Fitting a nanobody to the ATP synthase epsilon chain

A surface built mostly of beta strands poses an awkward chemical problem when oily and polar side chains lie side by side. A binder that covers the leucines, valines and isoleucines must also accommodate acids and amides, which give up their water reluctantly. Our site, on the ATP synthase epsilon chain from Desulfurella, is such a surface. Every structure here is predicted, and every judgment of binding is computed from those structures rather than measured.

The target sequence is: MEKINCTIVTPEKLIVSKEVDQVIAPGIVGEFGVLPNHVPFISILDVGVVKLFYDNLQDKYVVAGGYLEFDNNVANILCDEVFTKDNVTKEEANKALSELESKLNEEKPNTSEYENINKDLLKYKYILNVLFEGEK

The starting nanobody is: QWQLVESGGGLVQAGGSLRLSCTASGFTFSLRLMGWYRQTAGNEREWVAFILYLGVTIYADSVKGRFTISRDNAKNTVYLQMNSLKPEDTAVYYCATTDRSGPLELSWGQGTPVTVSS

Predicted complex (target, then binder):
């Protein structure tokens, strides 16, 4: 079975390098999937979840914008931020969400500041719902 | 065995320019994400720029507008053009790539020192 060589990297470090069966990524126009032998492409990533599927398992990574490039069964995912259970706590995410909700209520819609706050809100919602779901 | 070799560093006055080069051997350069990092004494390495194998470039905020990363896949070489240099840019500059068969770490060259005098 052919595999995809998938790498997720931030400016600070390499997050993962793994052979996988499928990559699911949060494109700016919607979630998309990549299987082995897909044609070459580059996609801009939105705030959301990258999922790596391998051997009946899956890993999930919350990402805050970036790029995915694919060619010849190599996928490189470069993100500004990547979150896992190891680099953020539920308490930190809840605090950030609460502060951002307060700031959002002070801004007018259709401004760049409102949209930036809203993107950060969405990021922490994904962190809570994806990384910490089922935890109290 | 594959390797990365940096060159082009040196001493330059503030406001000047340098062009760094990094040549790769022993792997297929065109499929690799390439980047530049720098390190000052007593600090961790700091990211400077990445170039994706299909040509997308991204930069750290501290160098945007002054530095340009480029690549020549036929020569297995990545470049960093550094303009409007500041004393704060003084560092050892490292070329980096992802290692697809090794541990979960970036792979580095030996570095090329850059000194920017006031």
């Amino acid at each position: 079975m052919e595999k995809i060589n998938c790498t997720i990297v931030t400016p600070e470090k390499l997050i993962v390098s793994k052979e996988v069966d499928q990559v699911i990524a949060p494109g700016i126009v919607g979630e998309f999937g990549v299987l082995p032998n897909h044609v070459p492409f580059i996609s801009i990533l939105d705030v959301g979840v990258v999922k790596l599927f391998y051997d009946n398992l899956q890993d999930k990574y919350v990402v805050a914008g970036g790029y995915l490039e694919f060619d010849n069964n190599v996928a490189n995912i470069l993100c500004d931020e990547v979150f896992t259970k190891d680099n953020v706590t539920k308490e930190e995410a809840n605090k950030a969400l609460s502060e951002l909700e307060s700031k959002l209520n002070e801004e007018k819609p259709n401004t760049s500041e409102y949209e930036n706050i809203n993107k950060d809100l969405l990021k922490y919602k994904y962190i809570l719902n994806v990384l910490f779901e089922g935890e109290k | 065995q594959w390797q990365l070799v940096e060159s082009g560093g040196g001493l330059v006055q503030a406001g000047g320019s340098l062009r760094l080069s990094c040549t790769a051997s022993g792997f297929t350069f065109s499929l690799r994400l390439m980047g530049w990092y720098r390190q000052t004494a007593g600090n961790e390495r700091e990211w400077v720029a990445f170039i994706l194998y299909l040509g997308v470039t991204i930069y750290a905020d501290s160098v945007k507008g002054r530095f340009t990363i480029s690549r020549d896949n036929a020569k297995n070489t990545v470049y960093l053009q550094m303009n409007s240099l500041k004393p704060e840019d003084t560092a050892v500059y490292y070329c980096a790539t992802t290692d697809r068969s090794g541990p979960l770490e970036l792979s580095w060259g030996q570095g090329t020192p850059v000194t920017v005098s006031s």

Residues are numbered sequentially along each chain, without an antibody numbering scheme. Each mutant is made from the running best and compared with it.

Should you prioritize Tyr53 to Ala, in the binder's CDR2 loop? Yes, predicted binding rises sharply. The starting design has no reliable placement on the target, whereas this mutant settles with the Ala53 backbone hydrogen-bonded to target Glu69. Removing the bulky ring plausibly lets the main chain approach. This mutant becomes the running best.

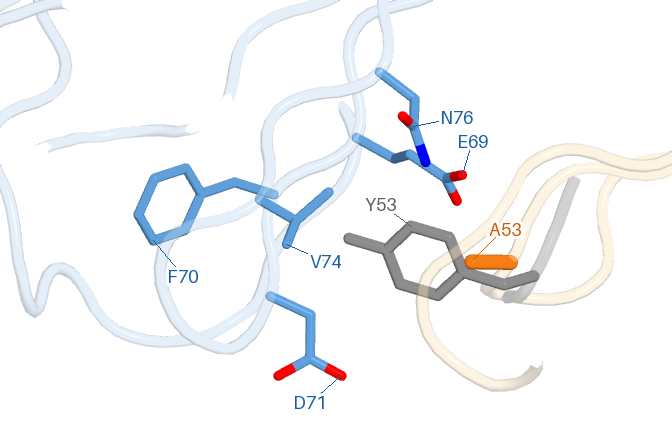
Tyr53 to Ala, with the old side chain gray, the new one orange, and target residues including Glu69 and Asp71 blue. Each close-up shows one of several predicted models, with close polar atoms joined by dashes; the description keeps to bonds found in a majority of the models.

Does Thr98 to Pro, in CDR3, give the target a stronger partner? No, a far weaker one is predicted. Thr98 rests against target Leu14, but the mutant finds no dependable docking position. Proline restricts the backbone, perhaps in a way its present neighbours cannot accommodate. The running best stands.

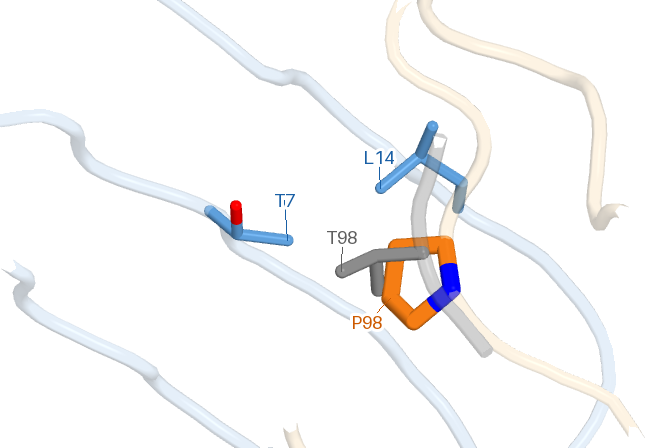
Thr98 to Pro beside target Thr7 and Leu14.

Does Leu54 to Tyr, in CDR2, impair binding? Yes, severely in the model. Leu54 lies against target Glu69 and hydrogen-bonds to it through the backbone. With tyrosine, no convincing complex forms, suggesting that the ring obstructs this close approach. We keep leucine.

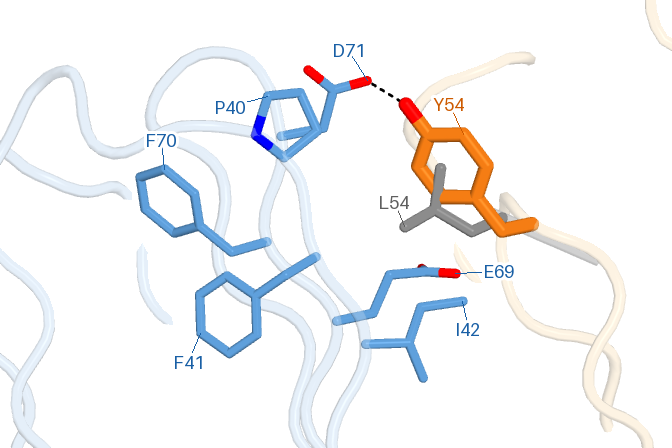
Leu54 to Tyr near target Ile42, Glu69 and Asp71.

What is the verdict on Phe50 to Tyr, in CDR2? It is predicted to be detrimental. Phe50 covers target Thr10, Pro11 and Leu78. Tyrosine keeps the latter two and hydrogen-bonds to the Thr10 backbone, while binder Leu33 loses target Leu78. The new bond may not repay the lost packing, and phenylalanine stays.

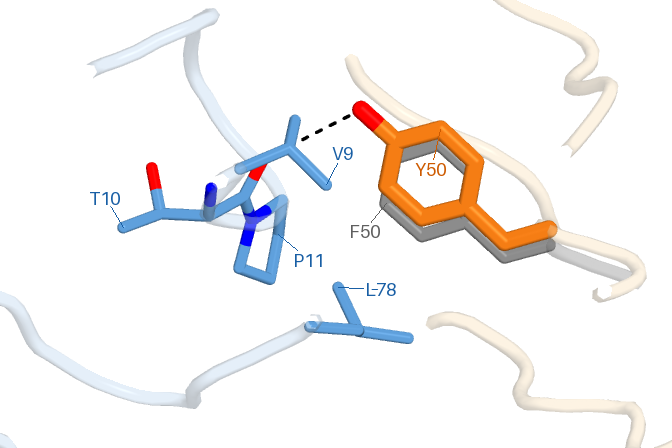
Phe50 to Tyr beside target Thr10, Pro11 and Leu78.

Is Leu31 to Trp with Arg100 to Val worth prioritizing? No, computed binding falls. In CDR1, Leu31 touches target Asp71, Asn72 and Val74, and its backbone hydrogen-bonds to Asn76. Tryptophan retains all but Asp71. In CDR3, valine gives up arginine's faint contact with target Ser17. Either change could be responsible, and neither is kept.

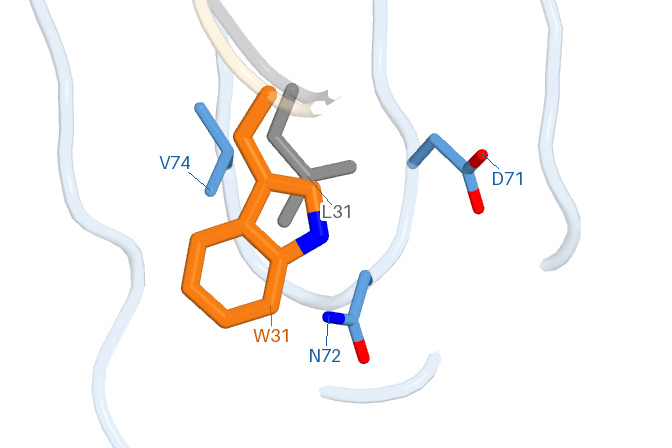
Leu31 to Trp beside target Asp71, Asn72 and Val74.

Would Leu31 to His with Leu106 to His make a stronger partner? No, the model gives a weaker one. His31 gains a hydrogen bond to target Asn72 but leaves Asp71 and Val74. In CDR3, His106 loses leucine's light touch on target Val9 and Leu14. Reduced nonpolar contact at either position could explain the decline, so both leucines remain.

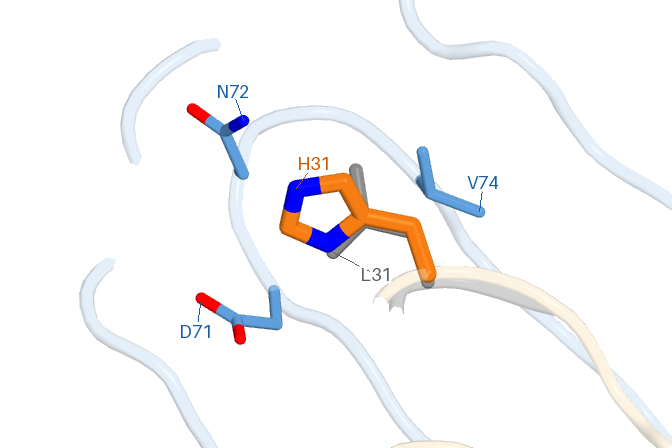
Leu31 to His near target Asp71, Asn72 and Val74.

Is binding impaired by Leu104 to Pro, in CDR3? No, predicted binding is essentially intact. Leucine meets target Leu14, Val16 and Ser17, and proline still covers the first two. Those oily contacts may be the ones that count. With no clear gain, the running best is unchanged.

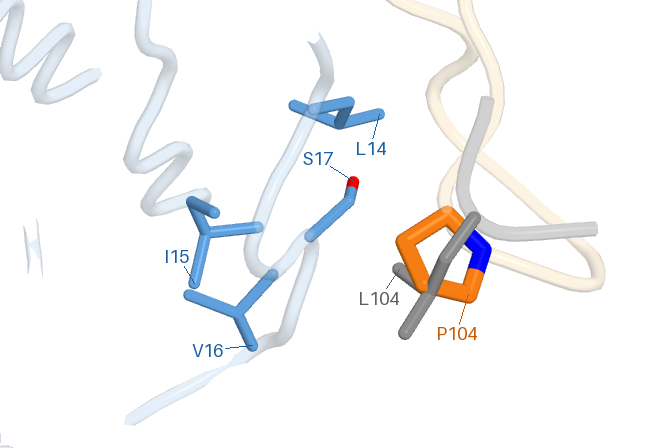
Leu104 to Pro along target Leu14, Val16 and Ser17.

How should we judge Leu54 to Phe with Glu105 to Ser? The prediction is strongly detrimental. Beforehand, Leu54 holds target Glu69 while Glu105, in CDR3, only grazes target Leu14. Afterwards the binder cannot be placed reliably. The resemblance to Tyr54 suggests trouble with rings here, although Ser105 may contribute. Both changes are dropped.

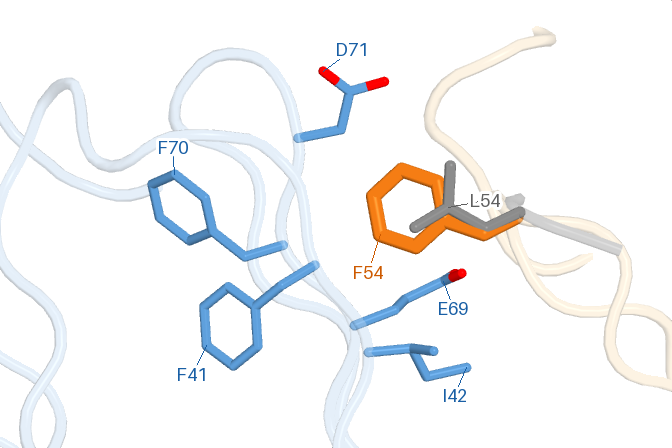
Leu54 to Phe, laid onto the earlier design's pose, near target Ile42, Glu69 and Asp71.

Should Ile58 to Ala with Leu104 to Trp be high on your list? No, expected binding falls steeply. Ile58, in CDR2, spans target Tyr67 and Leu78, whereas alanine scarcely reaches Leu78. Trp104 keeps target Val16 but trades Leu14 and Ser17 for Ile15. Binder Leu33, Leu52 and Thr98 also lose contacts, so the pair seems to disturb the fit widely, and we discard it.

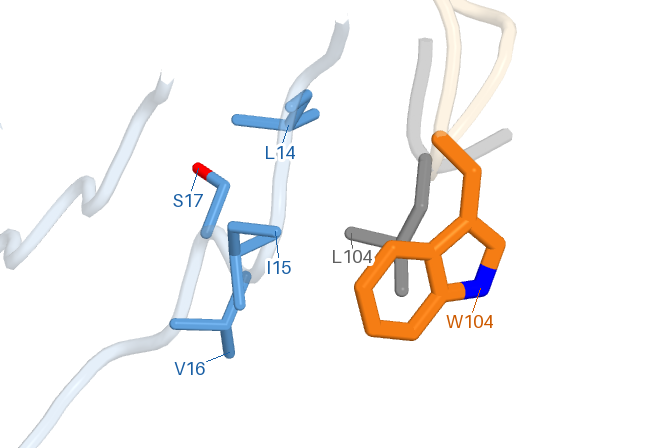
Leu104 to Trp along target Leu14, Ile15 and Val16.

Does the target gain a stronger partner from Phe50 to Thr? No, a weaker one is expected. Threonine keeps target Leu78 but misses Thr10 and Pro11, and binder Leu33 shifts from target Leu78 to Asn76. Taken with the tyrosine result, this suggests that a plain aromatic ring suits the patch. Phe50 is retained.

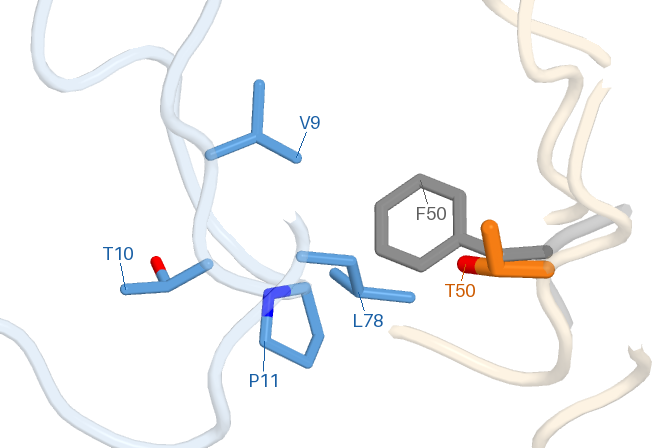
Phe50 to Thr near target Thr10, Pro11 and Leu78.

Does Leu31 to Ser with Thr98 to Val harm binding? Yes, the predicted harm is large. Serine preserves the backbone bond to target Asn76 and the Val74 contact, but loses Asp71 and Asn72. Val98 keeps target Leu14 and adds Thr7. The contacts do not explain so large a drop or show which change causes it. Neither goes forward.

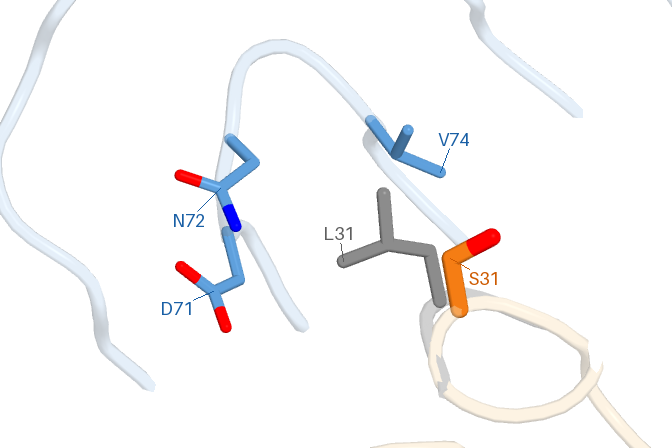
Leu31 to Ser beside target Asp71, Asn72 and Val74.

What is your verdict on Leu31 to Tyr with Arg32 to Asn, both in CDR1? The computed effect is about neutral. Tyrosine reproduces leucine's contacts, including target Asp71, and either residue at binder position 32 merely brushes target Asn76. Elsewhere, binder Leu54 gains target Asp71, while binder Leu52 and Thr98 lose target Leu78 and Leu14, respectively. These shifts may offset one another, and the running best stays.

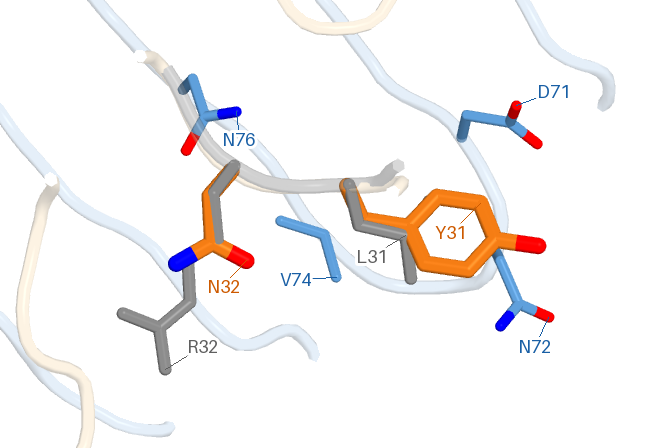
Leu31 to Tyr and Arg32 to Asn near target Asp71, Asn72, Val74 and Asn76.

Does Leu52 to Tyr, in CDR2, deserve priority? No, modelled binding drops greatly. Leucine nestles among target Tyr67, Glu69 and Leu78, while the mutant has no trustworthy bound arrangement. The space is probably too tight for a rigid ring, so we keep Leu52.

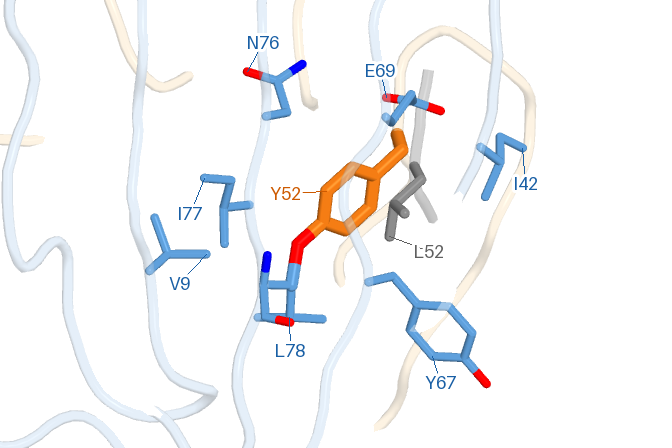
Leu52 to Tyr among target Tyr67, Glu69 and Leu78.

Could Leu31 to Gly with Val56 to Ile provide a stronger partner? No, the prediction is a weaker one. Glycine retains only the backbone bond to target Asn76. In CDR2, Ile56 meets target Ile42 and Tyr67 just as valine does. The missing leucine side chain is a likely cause, though it is not tested alone. We set the pair aside.

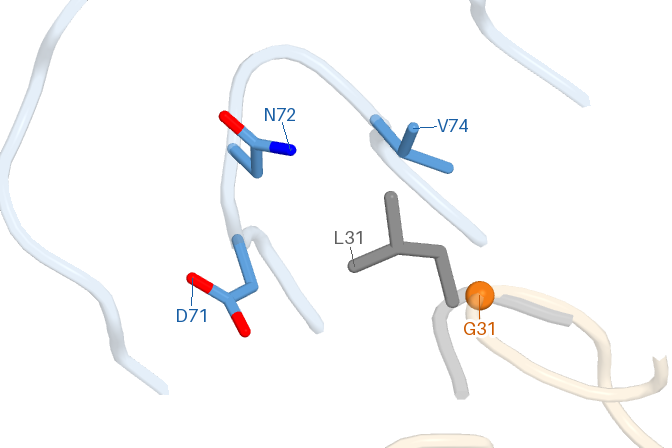
Leu31 to Gly beside target Asp71, Asn72 and Val74.

Does Val56 to Ile with Leu104 to Asn weaken binding? Yes, according to the model. Ile56 again preserves valine's contacts, but Asn104 only skims target Leu14 and Ile15, and binder Leu33 loses target Leu78. An amide seems a poor match for this oily strand, although Ile56 may carry its own cost. Neither change is adopted.

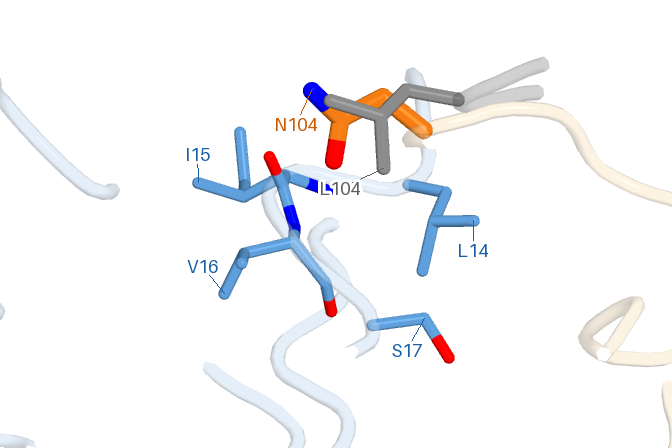
Leu104 to Asn along target Leu14, Ile15 and Val16.

What should we make of Arg32 to Asn with Thr98 to Pro? The pair is predicted to be beneficial. Pro98 extends threonine's contact with target Leu14 to Thr7 and Val9, while Asn32, like arginine, hardly reaches target Asn76. Binder Leu54 gains target Asp71, and binder Leu33 loses target Leu78. Since proline alone fares far worse, its value depends on position 32. Perhaps the smaller asparagine lets the stiffened loop settle, though the contacts do not show how. Both changes enter the running best.

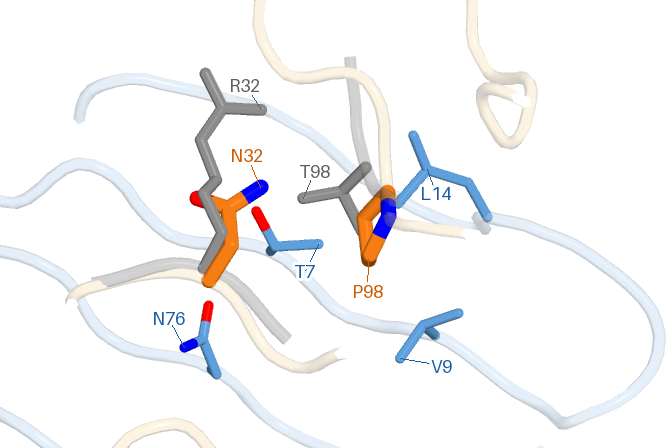
Thr98 to Pro and Arg32 to Asn near target Thr7, Val9, Leu14 and Asn76.

Would you prioritize Ile58 to Val with Leu106 to Phe? You should, as predicted binding rises. Val58 keeps target Tyr67 while releasing Leu78. Where Leu106 only grazes target Val9, phenylalanine lies against both Val9 and Lys13, although binder Leu104 loses target Ile15. The ring's wider reach may supply the gain, but neither change is tested separately. Both are carried forward.

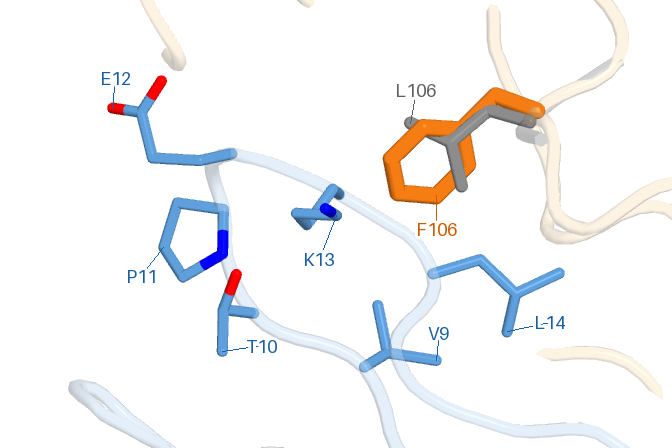
Leu106 to Phe beside target Val9, Lys13 and Leu14.

This mutant is the overall best, with far better predicted binding than the start. It carries Arg32 to Asn, Tyr53 to Ala, Ile58 to Val, Thr98 to Pro and Leu106 to Phe.

Its sequence is: QWQLVESGGGLVQAGGSLRLSCTASGFTFSLNLMGWYRQTAGNEREWVAFILALGVTVYADSVKGRFTISRDNAKNTVYLQMNSLKPEDTAVYYCATPDRSGPLEFSWGQGTPVTVSS

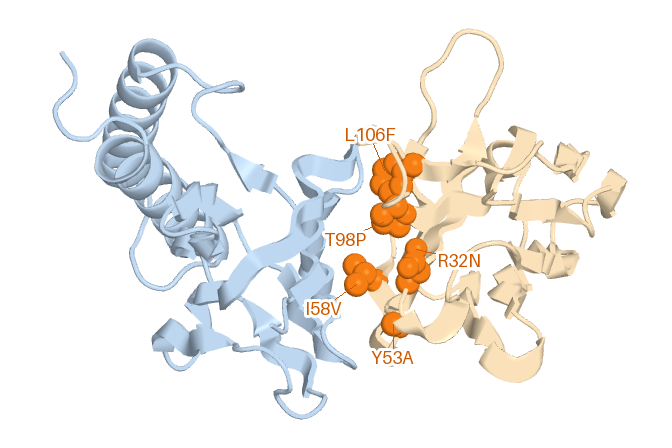
The whole final complex, with the target pale blue, the binder pale orange and the side chains that differ from the start as orange spheres.

So what does this target want from a binder? The predictions favor a compact CDR2, with a small Ala53 and an aliphatic Leu54 whose backbones hydrogen-bond to target Glu69. Around them, binder Leu52, Val56 and Val58 supply modest nonpolar side chains against target Tyr67. Binder position 50 does best with phenylalanine, over target Pro11 and Leu78. The binder's framework residues Tyr37 and Trp47, never varied here, also meet that proline.

In CDR1, the predictions favor a residue at position 31 that spans target Asp71, Asn72 and Val74, as leucine does and as tyrosine does alongside Asn32. In CDR3, they favor nonpolar cover for target Val9, Leu14 and Val16: Pro98 paired with Asn32, leucine or proline at 104, and Phe106, tested together with Val58. Binder Arg100 adds hydrogen bonds to target Thr7 and Asn76 in the final model.

The predictions argue against aromatic rings at binder positions 52 to 54, against Pro98 while Arg32 remains, and against giving up close packing for an extra hydrogen bond. Less certainly, because the evidence comes from paired changes, they also disfavor very small residues at 31 or 58 and polar or very bulky ones at 104.